Antibody substitutions at the surface of a GntR family regulator

The surface covered by this antibody Fv combined an acidic loop near the target's N-terminus with neighboring helices that displayed nonpolar patches and basic side chains. The target was a GntR family transcriptional regulator from the Terrabacteria group. All structures here were predicted, and every binding outcome was computed from their interfaces rather than measured.

Target sequence: MKWILNEEEPIYIQIARAIEDEILQEGFLEEAQIPSTNELSRVYQINPATVLKGINLLVERNILYKKRGIGMFISTGAVSAIKETRKESFKQVVITNLLEEAKKLGISKKDLIEMIEMSKEEL

Starting antibody: VH: QVQLVQSGAEVKKPGASVKVSCKAFGYIFTRHWLHWVRQAPGQGLEWVGWIDPYDGETRYAQKFQGRVTMTRDTSISTAYMELSRLRSDDTAVYYCARMDFDRVQKGFSWGQGTMVTVSS VL: DIQMTQSPSSVSASVGDRVTIACQASQYIDKFVNWYQQRPGKAPQLLIYAADKLQSGVPSRFSGSGSGTDFTLTINSLQPEDFATYYCQQYQDDVTTFGGGTKLEIK

Structure prediction before any mutation:
Amino acid sequence: MKWILNEEEPIYIQIARAIEDEILQEGFLEEAQIPSTNELSRVYQINPATVLKGINLLVERNILYKKRGIGMFISTGAVSAIKETRKESFKQVVITNLLEEAKKLGISKKDLIEMIEMSKEEL
Amino acid sequence: QVQLVQSGAEVKKPGASVKVSCKAFGYIFTRHWLHWVRQAPGQGLEWVGWIDPYDGETRYAQKFQGRVTMTRDTSISTAYMELSRLRSDDTAVYYCARMDFDRVQKGFSWGQGTMVTVSS
Amino acid sequence: DIQMTQSPSSVSASVGDRVTIACQASQYIDKFVNWYQQRPGKAPQLLIYAADKLQSGVPSRFSGSGSGTDFTLTINSLQPEDFATYYCQQYQDDVTTFGGGTKLEIK
């Protein structure tokens, strides 16, 4: 895996998102140990404190948990929790932006549904 | 170029508080942490804490817990450190310093320092 | 907190000498060490980062080495402008600490 990081967001937010993506793509399995802060820092050339902050965002959301003296692990149910959060964000942000752009272009919801149905892209 | 410009020297009495400012130039203020480090006359460098300007999260050295508060105003790219219940041994130059990036390439970029003198 | 024990606290040396300054961490810190030079009345300036990487604009007579717990800064062919105090700094996690400093005097 290779993370592409940019300066449009704080790096630690991008790290948290990248770990979530690995969990969703089964690059990291539930209850498995993730790479350490030091390993992630070395591999991706990221300040250890920045990696730690990204990891802690996921610990606060119960996506990760710490086994004292051993490391960081993916919580049972993490895949479902990430999917639920991402689906809610999809409804509130992606769909809203789509409808706003359609309104600007004079595209009705009926037309949008038809455009989706005629799309060759599979889900 | 990164530039950190700090407020001027302060003279305070024991028991008072001081608030030092650090205005950032030359980078996106919310993308990099700011640290505060102090140095008593003739002494070494002592870390005080950091603030993440993006979300306002802070971490303080144990020695300063309960006496230091770090804040920021993102609209003017300025960070603040307030130290309360001052004692004579708080006399020091206080530096703000930016962690030069979130990546493992550089250390701190330092402000010019602010002398805080605590005397009766 | 991770303690950084720096030695010696001071050293006197002649121009052209090789000087070695040591830092020892109280626990494993990988290569997450910086070295700074501080001239009197000035803010510290970065010399070495990530234990052994030379900062841009720093003379090649400065070098760093080490990993784990034991780190060194070496100045080859000491110059008169190297009179200063030197500090190590660990940044293994979000809490950082400095060594006690080494005052270098040129004689």

Antibody residues are marked HC for heavy chain or LC for light chain and numbered sequentially along each. Unmarked residues belong to the target. Each variant was built on and compared with the running best, initially the starting antibody.

HC p.Trp33Gln, in CDR-H1, was predicted to be damaging. The tryptophan had rested against Ala49 and Lys53, whereas glutamine found no lasting contact, suggesting that this helical patch suited a broad ring. HC Asp52 also lost its hydrogen bond to Tyr12.

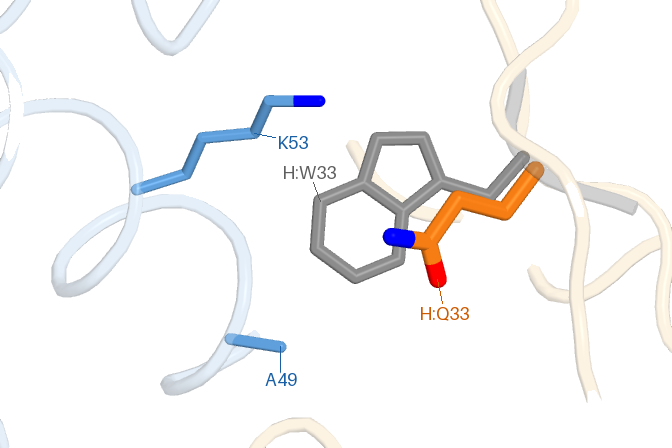
HC p.Trp33Gln beside Ala49 and Lys53, with the old side chain in gray, the new one in orange and target residues in blue. Dashes in these pictures mark polar contacts in a single prediction; some don't hold up in repeat predictions, and the text doesn't count them.

With HC p.Tyr54Arg, in CDR-H2, predicted affinity decreased. Tyrosine had covered Pro10 and Ile13. Arginine stayed against Pro10 and replaced HC Asp52 as a hydrogen-bond partner of Tyr12, but left Ile13. A flexible, charged side chain was probably a poor match for this nonpolar spot.

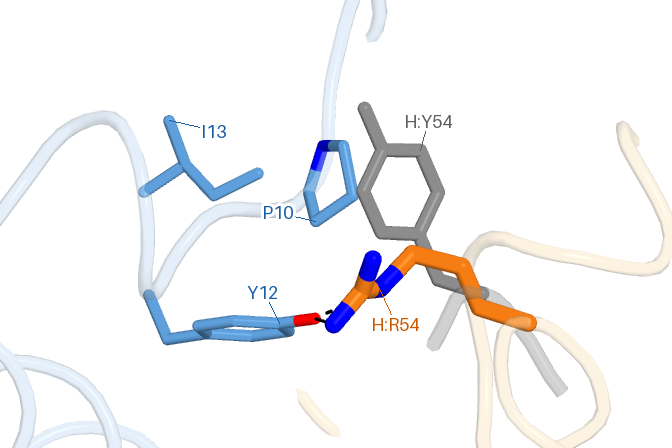
HC p.Tyr54Arg with Pro10, Tyr12 and Ile13.

HC p.Glu57Asp, in the same loop, was predicted to be tolerated, without displacing the running best. The shorter acid preserved the salt bridge to Lys53. The bond between HC Asp52 and Tyr12 disappeared here too, so its loss was not always costly.

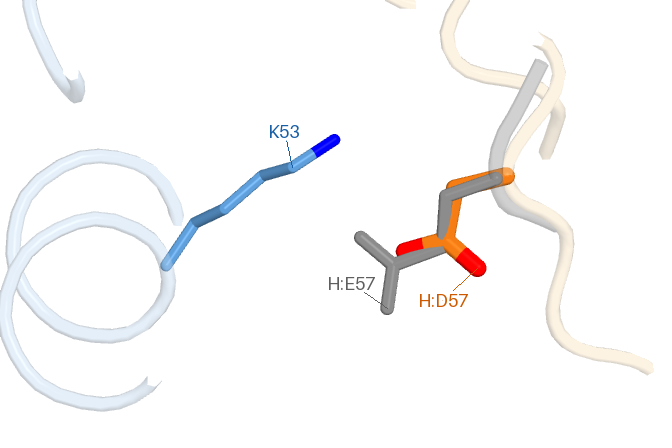
HC p.Glu57Asp beside Lys53.

HC p.Phe101Asn, in CDR-H3, was computed to be favorable and gave a new running best. Phenylalanine had only grazed Asn47, while asparagine settled against Thr50 and hydrogen-bonded to it through both backbone and side chain. A compact polar residue apparently suited the surroundings of this threonine better than a bulky ring.

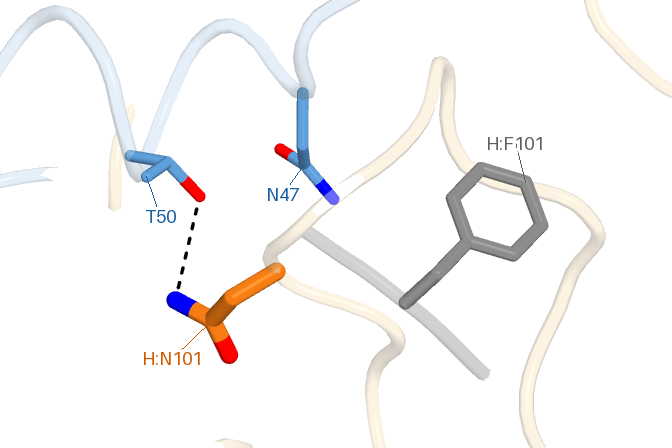
HC p.Phe101Asn with Asn47 and Thr50, the old binder superimposed on the new pose.

With HC p.Asp52Ser, in CDR-H2, the modelled interaction got much weaker. Aspartate had lain against Tyr12, hydrogen-bonded to it and formed a salt bridge with Lys53. The variant could not be placed reliably on the target, so the missing charge was a plausible cause that no new contacts could confirm.

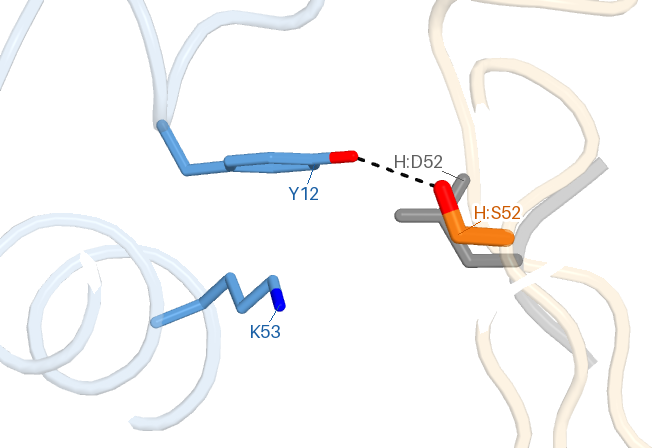
HC p.Asp52Ser with Tyr12 and Lys53.

HC p.Met99Asn, in CDR-H3, left predicted affinity about the same and was not kept. Both residues merely brushed Asn47, so there was probably little interaction to lose.

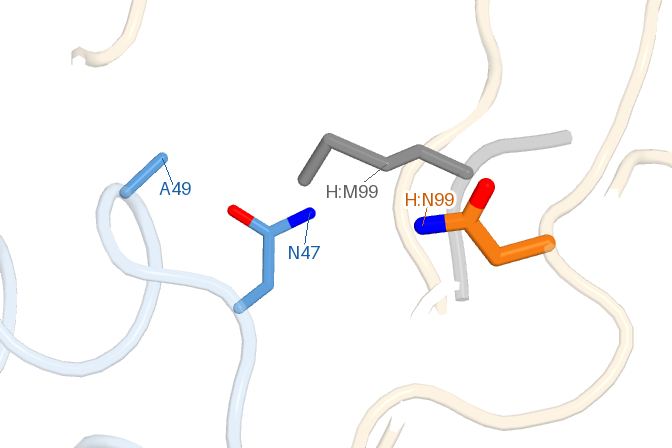
HC p.Met99Asn near Asn47 and Ala49.

With HC p.Arg31Asn, in CDR-H1, predicted affinity increased, and the substitution was carried forward. Arginine had hydrogen-bonded to the backbone of Glu7 and Glu9. Asparagine kept the bond to Glu7 and fitted against Glu9 and Pro10. Despite the loop's acidity, arginine had formed no salt bridge there, so a close fit may have mattered more than opposite charge.

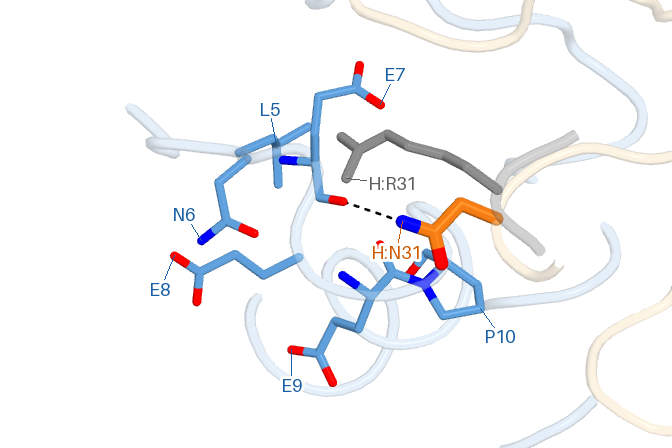
HC p.Arg31Asn along the target loop from Leu5 to Pro10.

HC p.Arg103Met, in CDR-H3, was predicted to be tolerated, and the running best stood. Arginine had only skimmed Leu5, Tyr44 and Gln45, and methionine was similarly loose beside Leu5 and Gln45. The positive charge appeared dispensable.

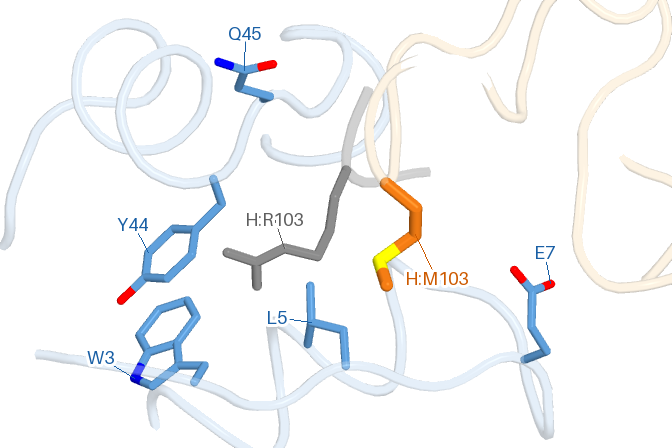
HC p.Arg103Met with Leu5, Tyr44, Gln45 and nearby target residues.

LC p.Asp30Gly, in CDR-L1, was computed to be unfavorable. Aspartate had made a salt bridge with Arg42 and a hydrogen bond with Asn38. Glycine, lacking a side chain, kept neither, and LC Gln92 lost its own bond to Asn38. The acid probably helped secure the light chain against this helix.

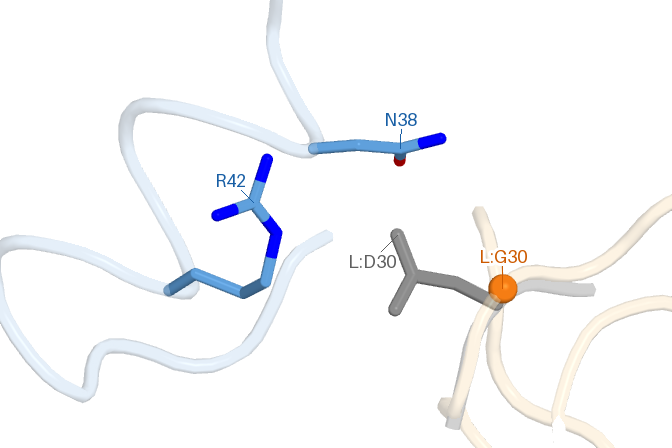
LC p.Asp30Gly with Asn38 and Arg42.

When HC p.Asn31Met was combined with HC p.Gln105Asn, the modelled interaction got weaker. Methionine lay along Glu8, Glu9 and Pro10 but lacked the hydrogen bond to the Glu7 backbone. In CDR-H3, HC Gln105 had contacted Gln45, Ile46 and Asn47 and bonded to the Ile46 backbone, while its shorter replacement scarcely reached Gln45. Either substitution, or both, could have been responsible.

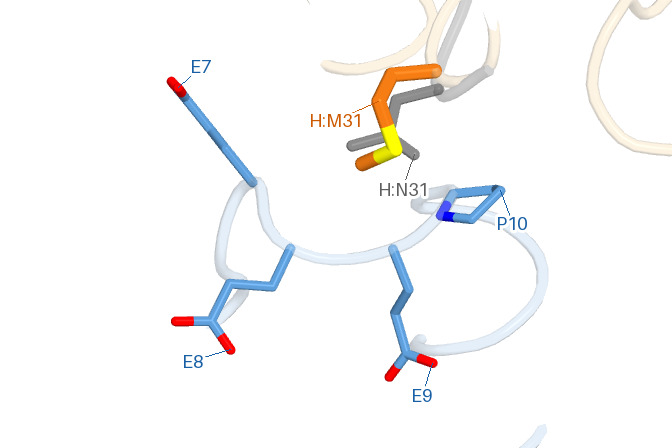
HC p.Asn31Met beside Glu7, Glu8, Glu9 and Pro10.

HC p.Gln105His was computed to be neutral and was not retained. Histidine maintained none of glutamine's contacts with Gln45, Ile46 and Asn47, so the contacts did not explain the outcome. This tolerance hinted that HC position 31 mattered more in the preceding pair, without proving it.

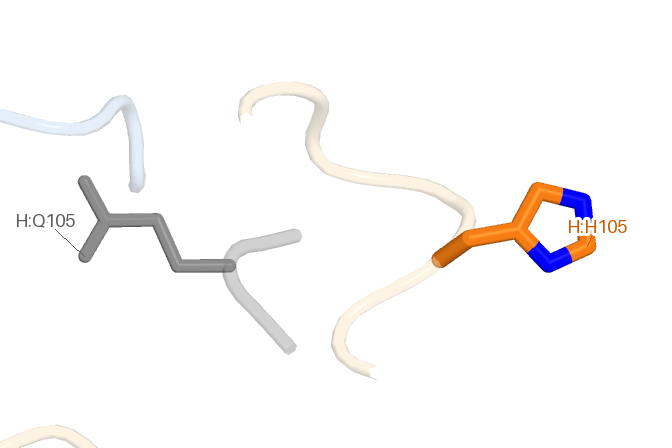
HC p.Gln105His, with the old binder superimposed on the new pose and no target residue near enough to draw.

HC p.Val104Asp, in CDR-H3, was predicted to be tolerated, and valine stayed in the running best. A backbone-to-backbone hydrogen bond with Gln45 gave way to a glancing contact. Neither that bond nor the nonpolar side chain seemed essential in this setting.

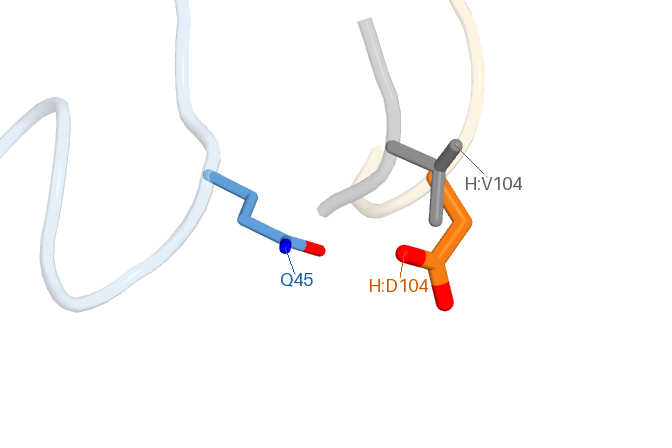
HC p.Val104Asp beside Gln45.

After HC p.Asn101Asp, predicted affinity was essentially unchanged, so asparagine remained. Aspartate preserved the packing and hydrogen bonding at Thr50 and added a bond to the Asn47 backbone. The two residues have similar shapes, suggesting that small size and polarity counted for more than charge.

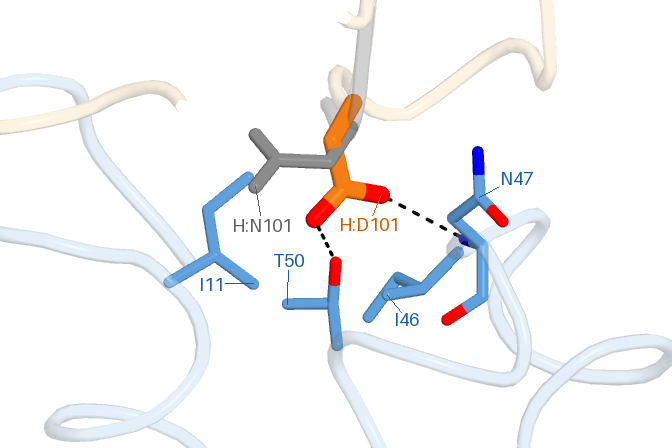
HC p.Asn101Asp with Ile11, Ile46, Asn47 and Thr50.

HC p.Met99Gln left the modelled interaction about as strong as before and was not adopted. Where methionine had hardly met Asn47, glutamine pressed against it and hydrogen-bonded to Thr50. The cost of removing water from a polar group may have offset the new bond.

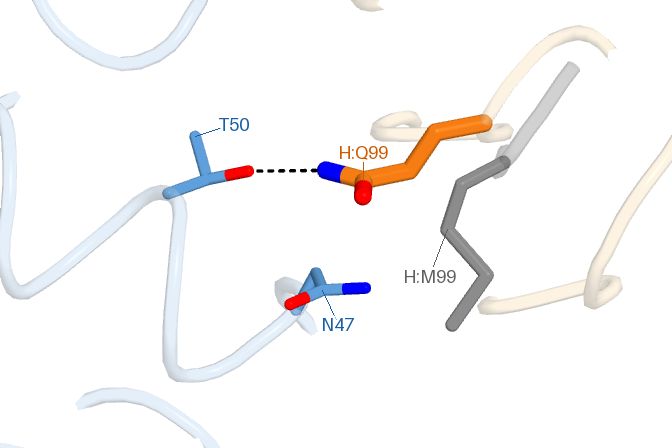
HC p.Met99Gln with Asn47 and Thr50.

HC p.Asp52Gln was predicted to be damaging. Glutamine still touched Tyr12 and Lys53, but without aspartate's hydrogen bond or salt bridge, and a new bond from HC Trp33 to Thr50 did not compensate. Together with the serine variant, this pointed to a need for the carboxylate.

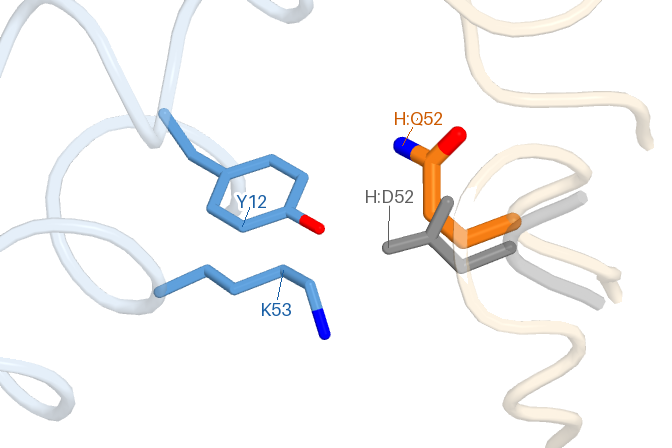
HC p.Asp52Gln beside Tyr12 and Lys53.

Pairing HC p.Tyr54Phe with LC p.Asp94Thr was computed to be favorable, and both entered the running best. Phenylalanine covered Pro10 and Ile13 as tyrosine had, without the hydroxyl. In CDR-L3, threonine sat against Ala49, which aspartate had only grazed, plausibly giving that methyl group a less polar neighbor. Elsewhere, HC Val104 gained contact with Leu5 and Ile11, and HC Arg103 formed a backbone hydrogen bond with Gln45. Neither substitution was tried alone, so the credit could not be divided.

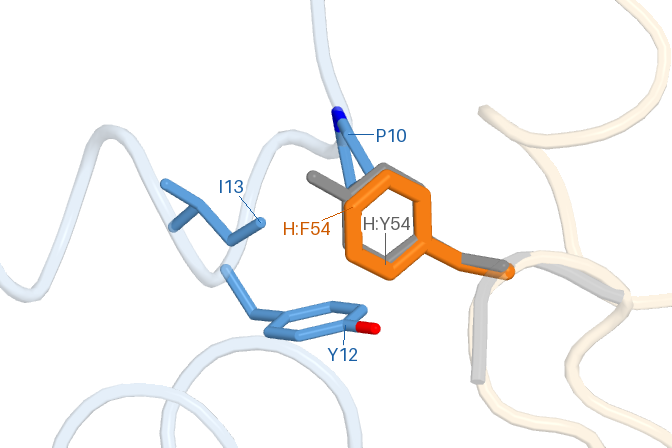
HC p.Tyr54Phe with Pro10, Tyr12 and Ile13.

With HC p.Trp33Phe and LC p.Gln92Phe together, predicted affinity decreased. HC Phe33 retained tryptophan's contacts with Ala49 and Lys53 and added Tyr12. In CDR-L3, LC Phe92 leaned on Asn38 but could not reproduce glutamine's hydrogen bond to it. The smaller heavy-chain ring, the lost bond or both may have contributed.

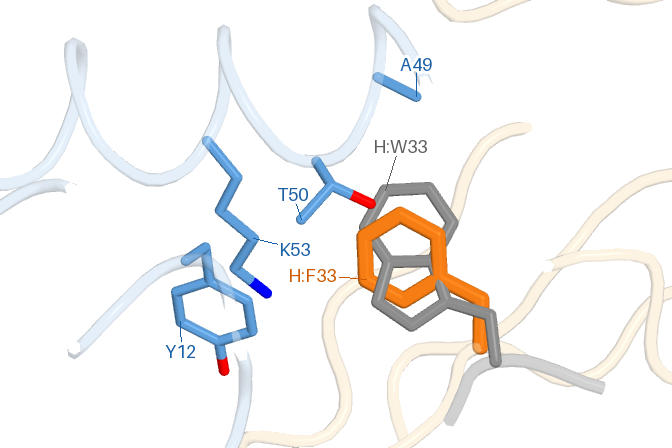
HC p.Trp33Phe with Tyr12, Ala49, Thr50 and Lys53.

The best design overall carried HC p.Arg31Asn, HC p.Tyr54Phe, HC p.Phe101Asn and LC p.Asp94Thr. Its predicted affinity was far higher than that of the starting antibody, and its interface was modelled with confidence.

Final antibody: VH: QVQLVQSGAEVKKPGASVKVSCKAFGYIFTNHWLHWVRQAPGQGLEWVGWIDPFDGETRYAQKFQGRVTMTRDTSISTAYMELSRLRSDDTAVYYCARMDNDRVQKGFSWGQGTMVTVSS VL: DIQMTQSPSSVSASVGDRVTIACQASQYIDKFVNWYQQRPGKAPQLLIYAADKLQSGVPSRFSGSGSGTDFTLTINSLQPEDFATYYCQQYQDTVTTFGGGTKLEIK

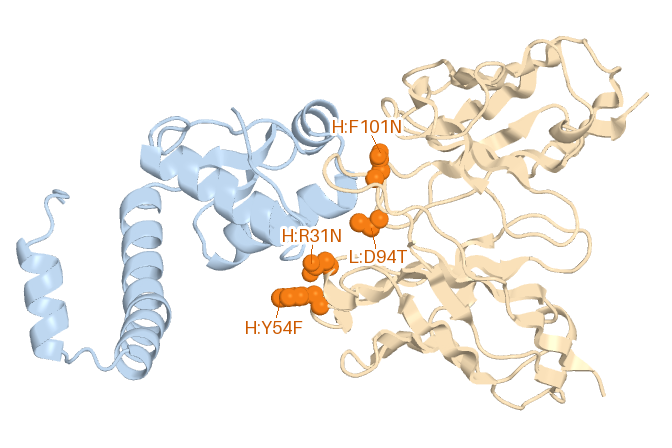
The whole final complex, with the target in pale blue, the binder in pale orange and side chains that differ from the start as orange spheres.

Against this target, the predictions favored acids facing the basic helical residues. HC Asp52 stood out, joined at Lys53 by HC Asp55 and either acid at HC position 57, while LC Asp30 met Arg42. They also favored aromatic rings over nonpolar patches, with HC Trp33 against Ala49 and Lys53 and a ring at HC position 54 over Pro10 and Ile13. LC Phe32 and LC Tyr91 covered Pro48 but were never varied.

Compact polar residues were preferred at HC position 31, where asparagine met the Glu7 backbone, and at HC position 101, where asparagine or aspartate met Thr50. Support for LC Gln92 and LC Thr94 came only from paired substitutions, and HC positions 99, 103, 104 and 105 accepted the single changes tried without benefit. The predictions argued against removing the acids at HC position 52 or LC position 30, trading the heavy-chain rings at 33 and 54 for flexible polar side chains, or choosing arginine simply because the facing loop was acidic.